# Reading a Minibinder Interface on Pantothenate Synthetase

The target is pantothenate synthetase, an enzyme that makes vitamin B5.

Target sequence: MSLIGTAREWDAFCTRHNRKNETLGFVPTLGCLHEGHLSLIRKAKEQNDLVAVSVFVNPTQFGPGEDYEAYPRDIERDHRLATEAGADVVFHPAAEEIYPRGASTEVEVKGPLTQKLCGASRPIHFKGVATVVSILFHIIGPDRAYFGQKDAQQVAVLKKMVRDLHIPVELVVCPIVREADGLAKSSRNRYLSPAERQQAAALYRGLQQARGYLASVAGGCADAAWLKEMIRAEIQAQPLAEVEYVEILDSDTLDDIHTVGPEKNALAAVAVRFGKTRLIDNMILTPEIGR

The binder is an 83-residue minibinder.

Starting binder: SKELEELEKMMKEFLEINPEEMSEEELKKKLKVASKAIKLLGALLIGGGLNSEEARKKFEKVVKKTKEIKEKVKEKKKEKKKQ

Predicted structure:
Amino acid sequence: MSLIGTAREWDAFCTRHNRKNETLGFVPTLGCLHEGHLSLIRKAKEQNDLVAVSVFVNPTQFGPGEDYEAYPRDIERDHRLATEAGADVVFHPAAEEIYPRGASTEVEVKGPLTQKLCGASRPIHFKGVATVVSILFHIIGPDRAYFGQKDAQQVAVLKKMVRDLHIPVELVVCPIVREADGLAKSSRNRYLSPAERQQAAALYRGLQQARGYLASVAGGCADAAWLKEMIRAEIQAQPLAEVEYVEILDSDTLDDIHTVGPEKNALAAVAVRFGKTRLIDNMILTPEIGR
Amino acid sequence: SKELEELEKMMKEFLEINPEEMSEEELKKKLKVASKAIKLLGALLIGGGLNSEEARKKFEKVVKKTKEIKEKVKEKKKEKKKQ
Repeated sequence: MSLIGTAREWDAFCTRHNRKNETLGFVPTLGCLHEGHLSLIRKAKEQNDLVAVSVFVNPTQFGPGEDYEAYPRDIERDHRLATEAGADVVFHPAAEEIYPRGASTEVEVKGPLTQKLCGASRPIHFKGVATVVSILFHIIGPDRAYFGQKDAQQVAVLKKMVRDLHIPVELVVCPIVREADGLAKSSRNRYLSPAERQQAAALYRGLQQARGYLASVAGGCADAAWLKEMIRAEIQAQPLAEVEYVEILDSDTLDDIHTVGPEKNALAAVAVRFGKTRLIDNMILTPEIGR
Repeated sequence: SKELEELEKMMKEFLEINPEEMSEEELKKKLKVASKAIKLLGALLIGGGLNSEEARKKFEKVVKKTKEIKEKVKEKKKEKKKQ
């Protein structure tokens, strides 16, 4: 009943639910739900009368050689998990519903923000994300949309899009949900071999070491290049890990920073490959976050 | 201190290897030594047993050497698959 696939069905759902008088929270996903997604759904349910979850593996945000074809798809499982977490409806459109035949319109956030971090290695990724999220926002019409801090650059890009286009939605950013050893939960973790899975904890350990050092130094100041080397060293020691980047950036603007200190929120962000599997993680390093 | 002496021993063992002369399995064992050295280095730095400049130099050496070793491990893996 709560699984729909078209904008027409969505409009009918809104009519039945007196949407005018109820707030709507929205959790867009690629599917393959895990605790990270479920935490977003639960948060949305706390803050809104209705919660919608989308499950759509967006072809336009995957580049050549990426895992579009291999991406896990199990709508029955995703629908069950989303419902159990508090979703009132799951929107699971076909690609043709999102991208009608002859579609030729895109949304692109330009400039350094989309060219750093993941954008350097995935040049079409954030255009694909901005386009699909804009489409989903127009179809769904949410009051609030929920994203995890794990995708910090995506969050920054979407915030800029929403501001620039005057989209009437509040973006809510939720903390990273982690495994017991600190590995950020991700649908792509399932691709890891047992050995790779053991070594993947190094991402979090490296980030923690940098934050711990910054917390231990008098004055709370450290050179960003030095902190990057500390993080890189932990990850590089893992035989199966291939570091793509270690960056320390202004957490608000994603501009490069040279010195980390108490007056700025610094974001440390990493991307690491284990074979064909690409993992990302990040951590706010500054003293205010001294968790 | 005892911890600093242990670190120096591990780093000497790790930094002096010639990856060209080692098997894939031997190189993987050396990366485990590097991982232990990195953890001890971090603990000494946080605990005040090593100043930041000394620590930075040691981390840089470890990063450079681990990159060299991992490139060699990849080469040996490819050679194995071709056989």

How does the starting design sit? Two binder helices, helix 2 and helix 3, face the target. Near the middle, binder L45, A55, R56 and F59 surround target W226, while L45 and I46 also touch target Y213. R56 pairs with target D223. Toward one end, L31 meets target P239, V63 lies on R232 and A233, and K70 hydrogen-bonds to the target backbone at Q236, Q238 and A241. K74 pairs with target E242. K39 sits near target R205, a like charge.

Every structure and outcome here is computed, not measured, and may be wrong. Each variant is compared with the parent, the best design so far.

## 1. S35R and V63D

What happens when helix 2 gains a long positive side chain at S35 and helix 3 gains an acid at V63?

Result: The pair is predicted to be strongly deleterious, so the parent stays. In the parent, V63 packs against target R232 and A233, and S35 only grazes E234, A237 and Q238. The variant has no reliable modelled placement. A likely reason is that D63 puts a charge where a greasy side chain was packed, though S35R could share the blame.

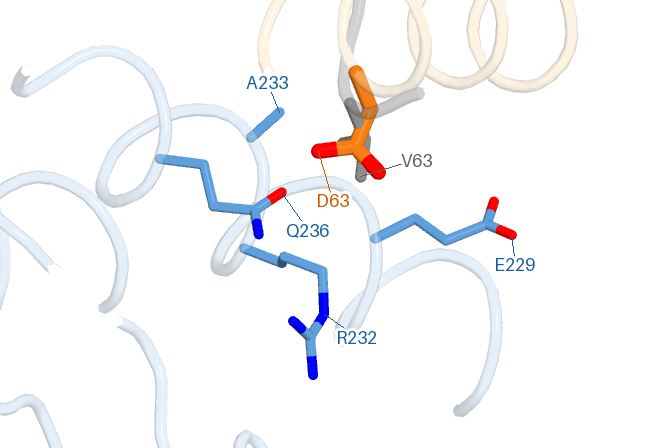
Close-up of V63D, old side chain gray and new one orange, with target residues E229, R232, A233 and Q236 in blue. Throughout, dashed lines are the polar contacts of just the one model drawn; some don't hold up in repeat predictions, and the text doesn't count them.

## 2. L31I and K39A

Both positions are on helix 2. Can L31 change shape while K39 loses its charge?

Result: Together these mutations are predicted to be deleterious, and the parent is kept. L31 loses its steady contact with target P239. A39 removes the like charge near target R205 but only brushes Q209 and E234. The binder also shifts: S35 and S52 gain contacts, while L45 and A55 lose target W226. That lost aromatic packing may outweigh the relief at R205, but the two mutations cannot be separated.

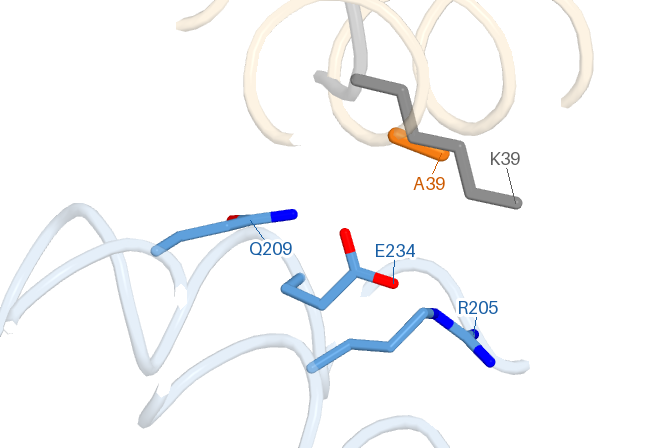
Close-up of K39A with target residues R205, Q209 and E234.

## 3. K28I and I38P

What if helix 2 trades a lysine for isoleucine at K28 and takes a proline at I38?

Result: A strongly deleterious effect is predicted, leaving the parent in place. K28 merely grazes target P239, whereas I38 packs on A233 and E234. The modelled complex becomes unreliable. Proline tends to disrupt helices, so I38P is a plausible culprit, although K28I was not tested alone.

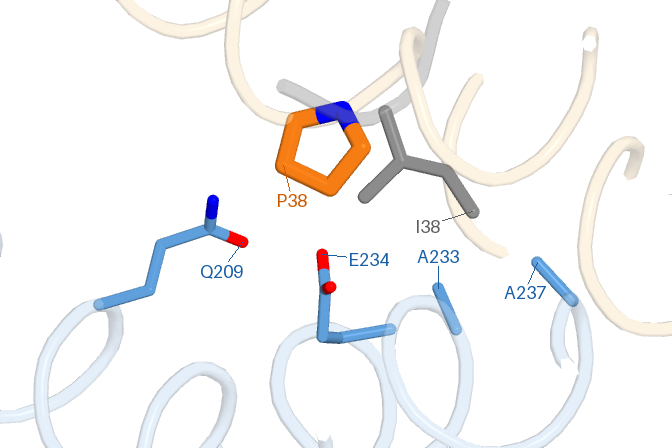
Close-up of I38P, laid onto the earlier design's pose, with target residues Q209, A233, E234 and A237.

## 4. L31R and A55E

Can charged side chains replace L31 on helix 2 and A55 on helix 3?

Result: This variant is predicted to be strongly deleterious; the parent is unchanged. L31 had packed on target P239 and A55 on W226, and neither contact can be counted on in the new model. Both mutations put charge against largely nonpolar surfaces, which probably costs more than it returns. Their separate shares are unknown.

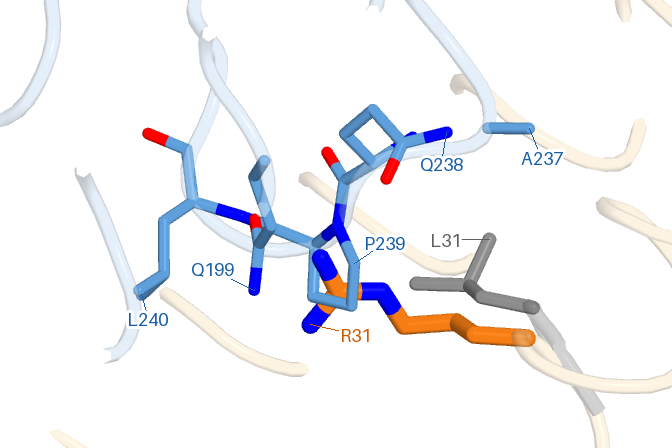
Close-up of L31R, laid onto the earlier design's pose, with target residues Q199, A237, Q238, P239 and L240.

## 5. R56E and F59H

On helix 3, what follows from reversing the charge at R56 and shrinking the aromatic ring at F59?

Result: The prediction is strongly deleterious, and the parent carries on. R56 had paired with target D223 and packed on W226; F59 had covered W226, M230 and A233. No dependable interface remains in the model. E56 would set an acid near the acidic D223, and H59 is more polar than phenylalanine, so either change could hurt.

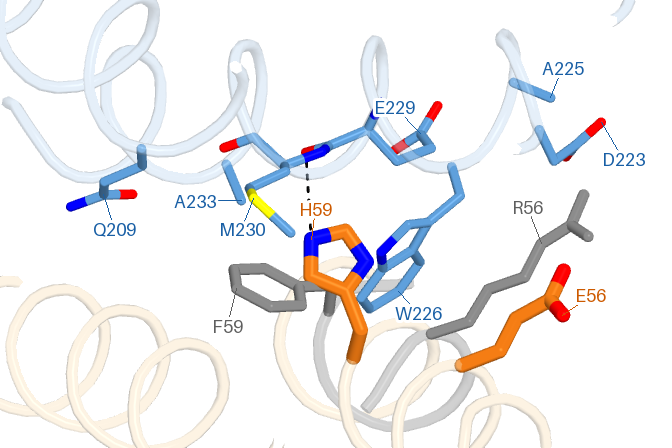
Close-up of R56E and F59H with target residues Q209, D223, A225, W226, E229, M230 and A233.

## 6. I46F and A55H

Do rings fit at I46 on helix 2 and A55 on helix 3?

Result: Predicted to be strongly deleterious, the pair is dropped and the parent remains. I46 had packed on target G212 and Y213, and A55 on W226. The variant cannot be placed with confidence. Both new side chains are larger than the old ones, so crowding is a reasonable guess, but the model does not show which one matters.

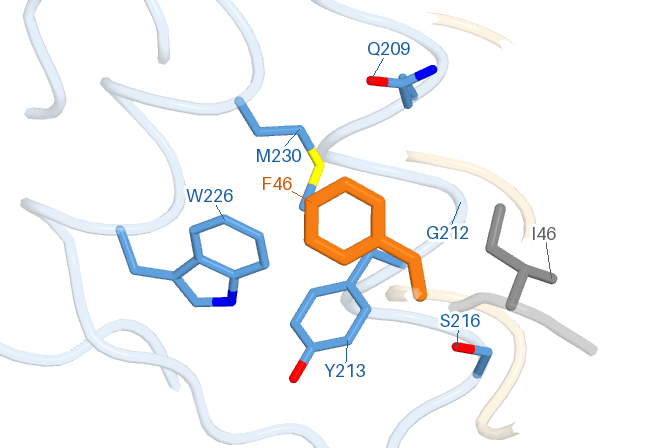
Close-up of I46F, laid onto the earlier design's pose, with target residues G212, Y213, S216, W226 and M230 among those drawn.

## 7. G42F

G42 lies on helix 2 and has no side chain to offer. What does a phenylalanine do there?

Result: The mutation is predicted to be beneficial, and this variant becomes the new parent. G42 had only skimmed target Q209; F42 packs on both Q209 and Y213. Elsewhere, I38 loses its contact with E234, and K39 is no longer close to R205. Since G42F is the only mutation, the gain belongs to it, most likely through added nonpolar and aromatic contact.

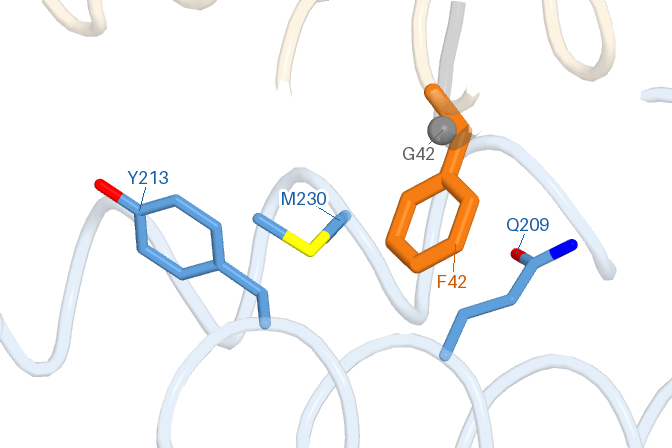
Close-up of G42F with target residues Q209, Y213 and M230.

## 8. A34N

Can the small A34 on helix 2 become a polar asparagine?

Result: On its own, this mutation is predicted to be strongly deleterious, so the parent holds. A34 had touched target A237 only lightly, and N34 makes no steady contact. Such a small loss does not explain so large a drop. Asparagine's extra size and polarity may be unwelcome here, but that remains a guess.

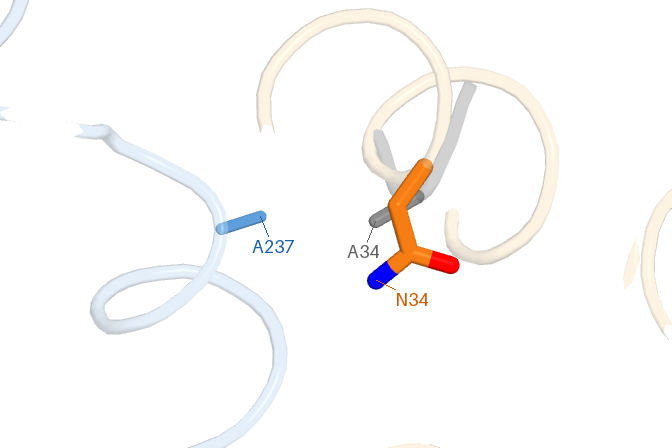
Close-up of A34N with target residue A237.

## 9. L31Y and T66V

What if L31 on helix 2 becomes aromatic while T66 on helix 3 loses its hydroxyl?

Result: The two together are predicted to be neutral, and the parent is retained. Y31 still packs on target P239, just as L31 did, and V66 still packs on Q236, just as T66 did. The preserved contacts fit the unchanged outcome, though two small opposing effects could also cancel.

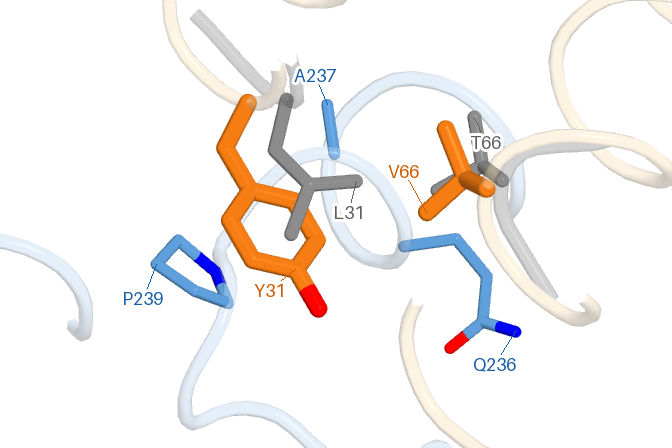
Close-up of L31Y and T66V with target residues Q236, A237 and P239.

## 10. S35R and S52D

Two short serines, S35 on helix 2 and S52 on helix 3, become charged. Do they find partners?

Result: The combination is predicted to be beneficial and is carried forward as the new parent. S35 had only grazed target A237 and Q238; R35 packs on A237 and hydrogen-bonds to its backbone. S52 had lightly touched Y213 and W226; D52 hydrogen-bonds to Y213. Longer polar side chains that reach partners may explain the gain, but its division between the two is unknown.

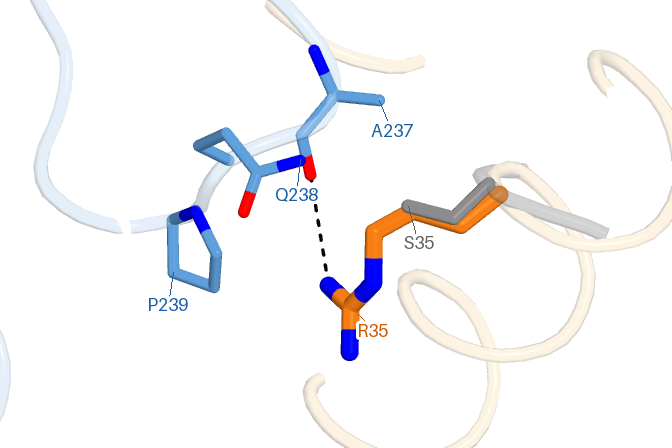
Close-up of S35R with target residues A237, Q238 and P239.

## 11. A55I and K74P

On helix 3, can A55 grow into isoleucine while K74 becomes proline?

Result: Strongly deleterious is the prediction, and the parent stays. A55 had packed on target W226, and K74 had formed a salt bridge with E242. Neither is reliably modelled afterward. Proline removes the positive charge that E242 had paired with and can disturb the helix, but A55I may contribute too.

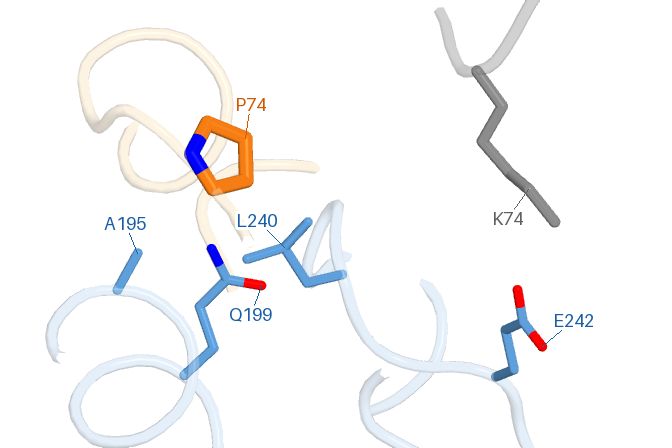
Close-up of K74P, laid onto the earlier design's pose, with target residues A195, Q199, L240 and E242.

## 12. I46M and R56Q

What if I46 on helix 2 becomes the more flexible methionine, and R56 on helix 3 gives up its charge?

Result: Together they are predicted to be beneficial, making this variant the new parent. M46 keeps the packing on target Y213. Q56 keeps W226 but loses A225 and the salt bridge with D223. Meanwhile V63 gains contact with E229 and a hydrogen bond from its own backbone to Q236. Those gains may compensate for the lost salt bridge; the contacts do not settle which mutation helps.

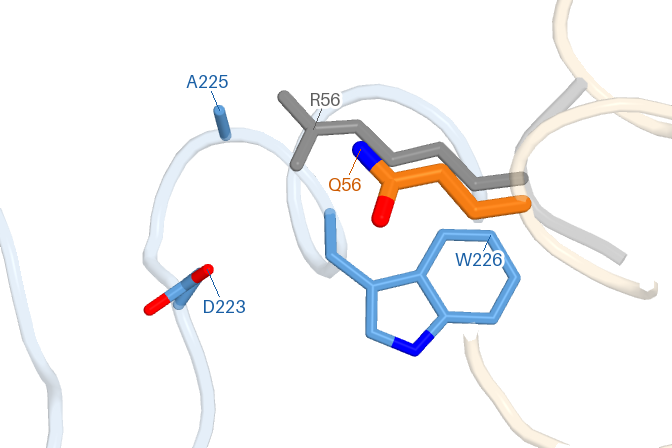
Close-up of R56Q with target residues D223, A225 and W226.

## 13. D52S and K70R

Both sites are on helix 3. Can D52 return to serine while K70 becomes arginine?

Result: The prediction is strongly deleterious, so the parent is kept. D52 had hydrogen-bonded to target Y213, and K70 to the backbone of Q236, Q238 and A241. The variant's placement is not trustworthy. Arginine keeps the positive charge, so charge alone cannot explain a problem at 70; its bulkier end may fit less well. D52S is an equally open suspect.

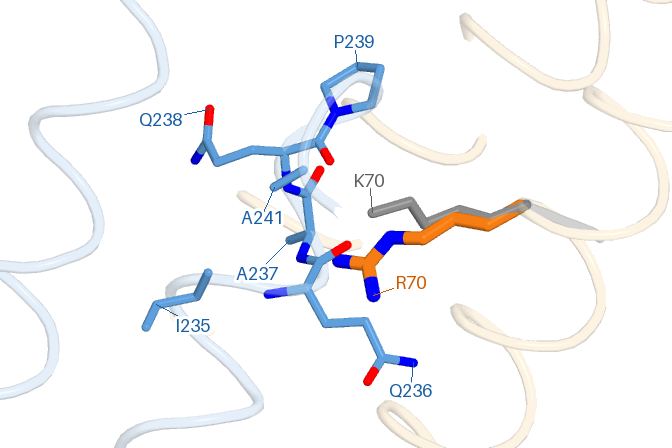
Close-up of K70R, laid onto the earlier design's pose, with target residues Q236, Q238, P239 and A241 among those drawn.

## 14. R35K

Does R35 on helix 2 need to be arginine, or will lysine do?

Result: This single mutation is predicted to be neutral, and the parent does not change. K35 still packs on target A237 but loses the hydrogen bond to its backbone. Lysine is also long and positively charged, which may be enough at this position.

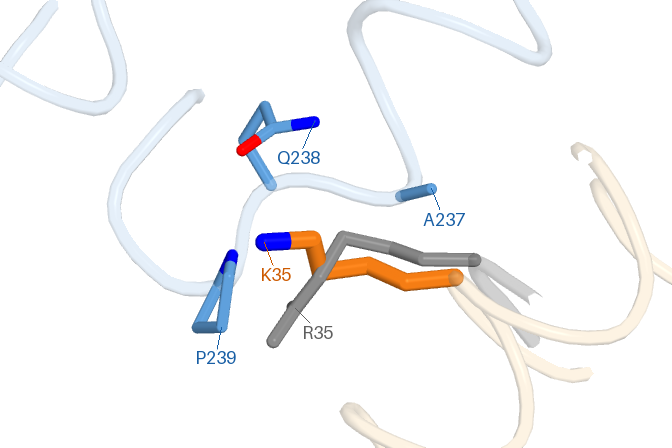
Close-up of R35K with target residues A237, Q238 and P239.

## 15. L45Y and K70R

What if L45 on helix 2 becomes tyrosine and K70 on helix 3 becomes arginine?

Result: The pair is predicted to be strongly deleterious; the parent remains. Y45 keeps target Y213 and gains S216, including a backbone hydrogen bond, but loses W226. R70 gives up its backbone hydrogen bonds for a salt bridge with E229, and now sits near the like-charged R232. The binder shifts, and L31 loses P239. The new contacts apparently do not repay the old ones, with the blame unassigned.

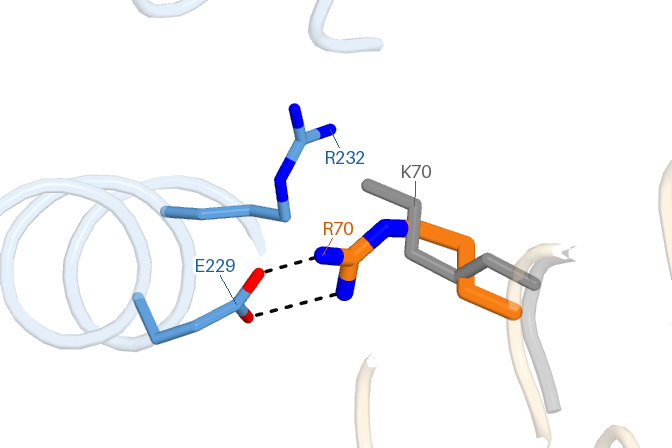
Close-up of K70R, with the old binder laid onto the new pose, and target residues E229 and R232.

## 16. A55M

Can A55 on helix 3 take a longer nonpolar side chain?

Result: Alone, the mutation is predicted to be deleterious, and the parent stands. M55 still packs on target W226, but D52 no longer packs on Y213. As the side chain remains nonpolar, its added size is the likelier problem.

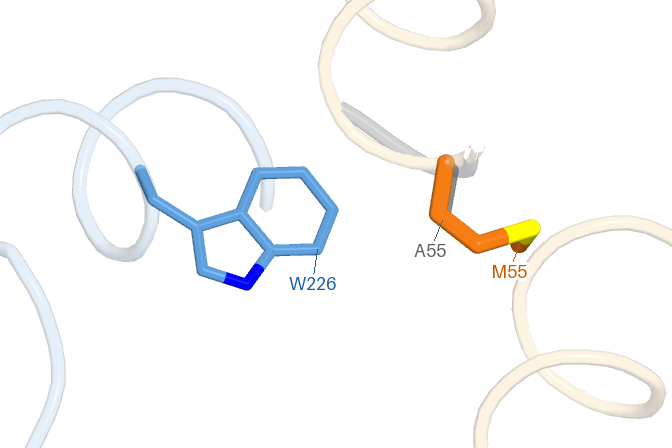
Close-up of A55M with target residue W226.

## The final design

The overall best is the variant from trial 12. It carries S35R, G42F, I46M, S52D and R56Q, and is predicted to be far better than the starting design.

Final binder: SKELEELEKMMKEFLEINPEEMSEEELKKKLKVARKAIKLLFALLMGGGLNDEEAQKKFEKVVKKTKEIKEKVKEKKKEKKKQ

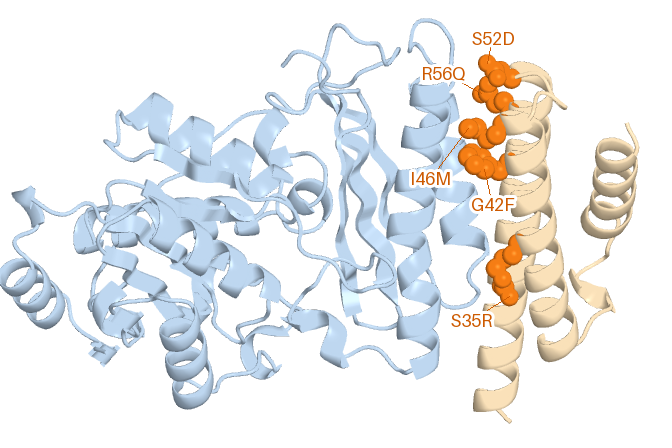
The whole final complex, target pale blue and binder pale orange, with side chains that differ from the start as orange spheres.

## What does this target want from a binder?

The predictions favor a nonpolar center around target Y213 and W226. F42, L45, M46 and F59 supply it, and G42F has the clearest support because it was tested alone. Position 55 favors small alanine: methionine alone is predicted to hurt, and the glutamate, histidine and isoleucine variants also fare badly, though each came with a second mutation.

At the edge, position 31 seems to accept leucine or tyrosine against P239, while position 35 suits a long positive side chain beside A237. D52 may help by bonding to Y213, but it was never isolated. K70 is best left as lysine, since both arginine variants do poorly, again with partner mutations. K74 offers a positive charge to E242. At position 56, the salt bridge to D223 appears dispensable, as glutamine is tolerated in a successful pair.

What should be avoided? The predictions caution against asparagine at A34, and, less certainly, against charge at V63 or L31 and proline within the binding helices.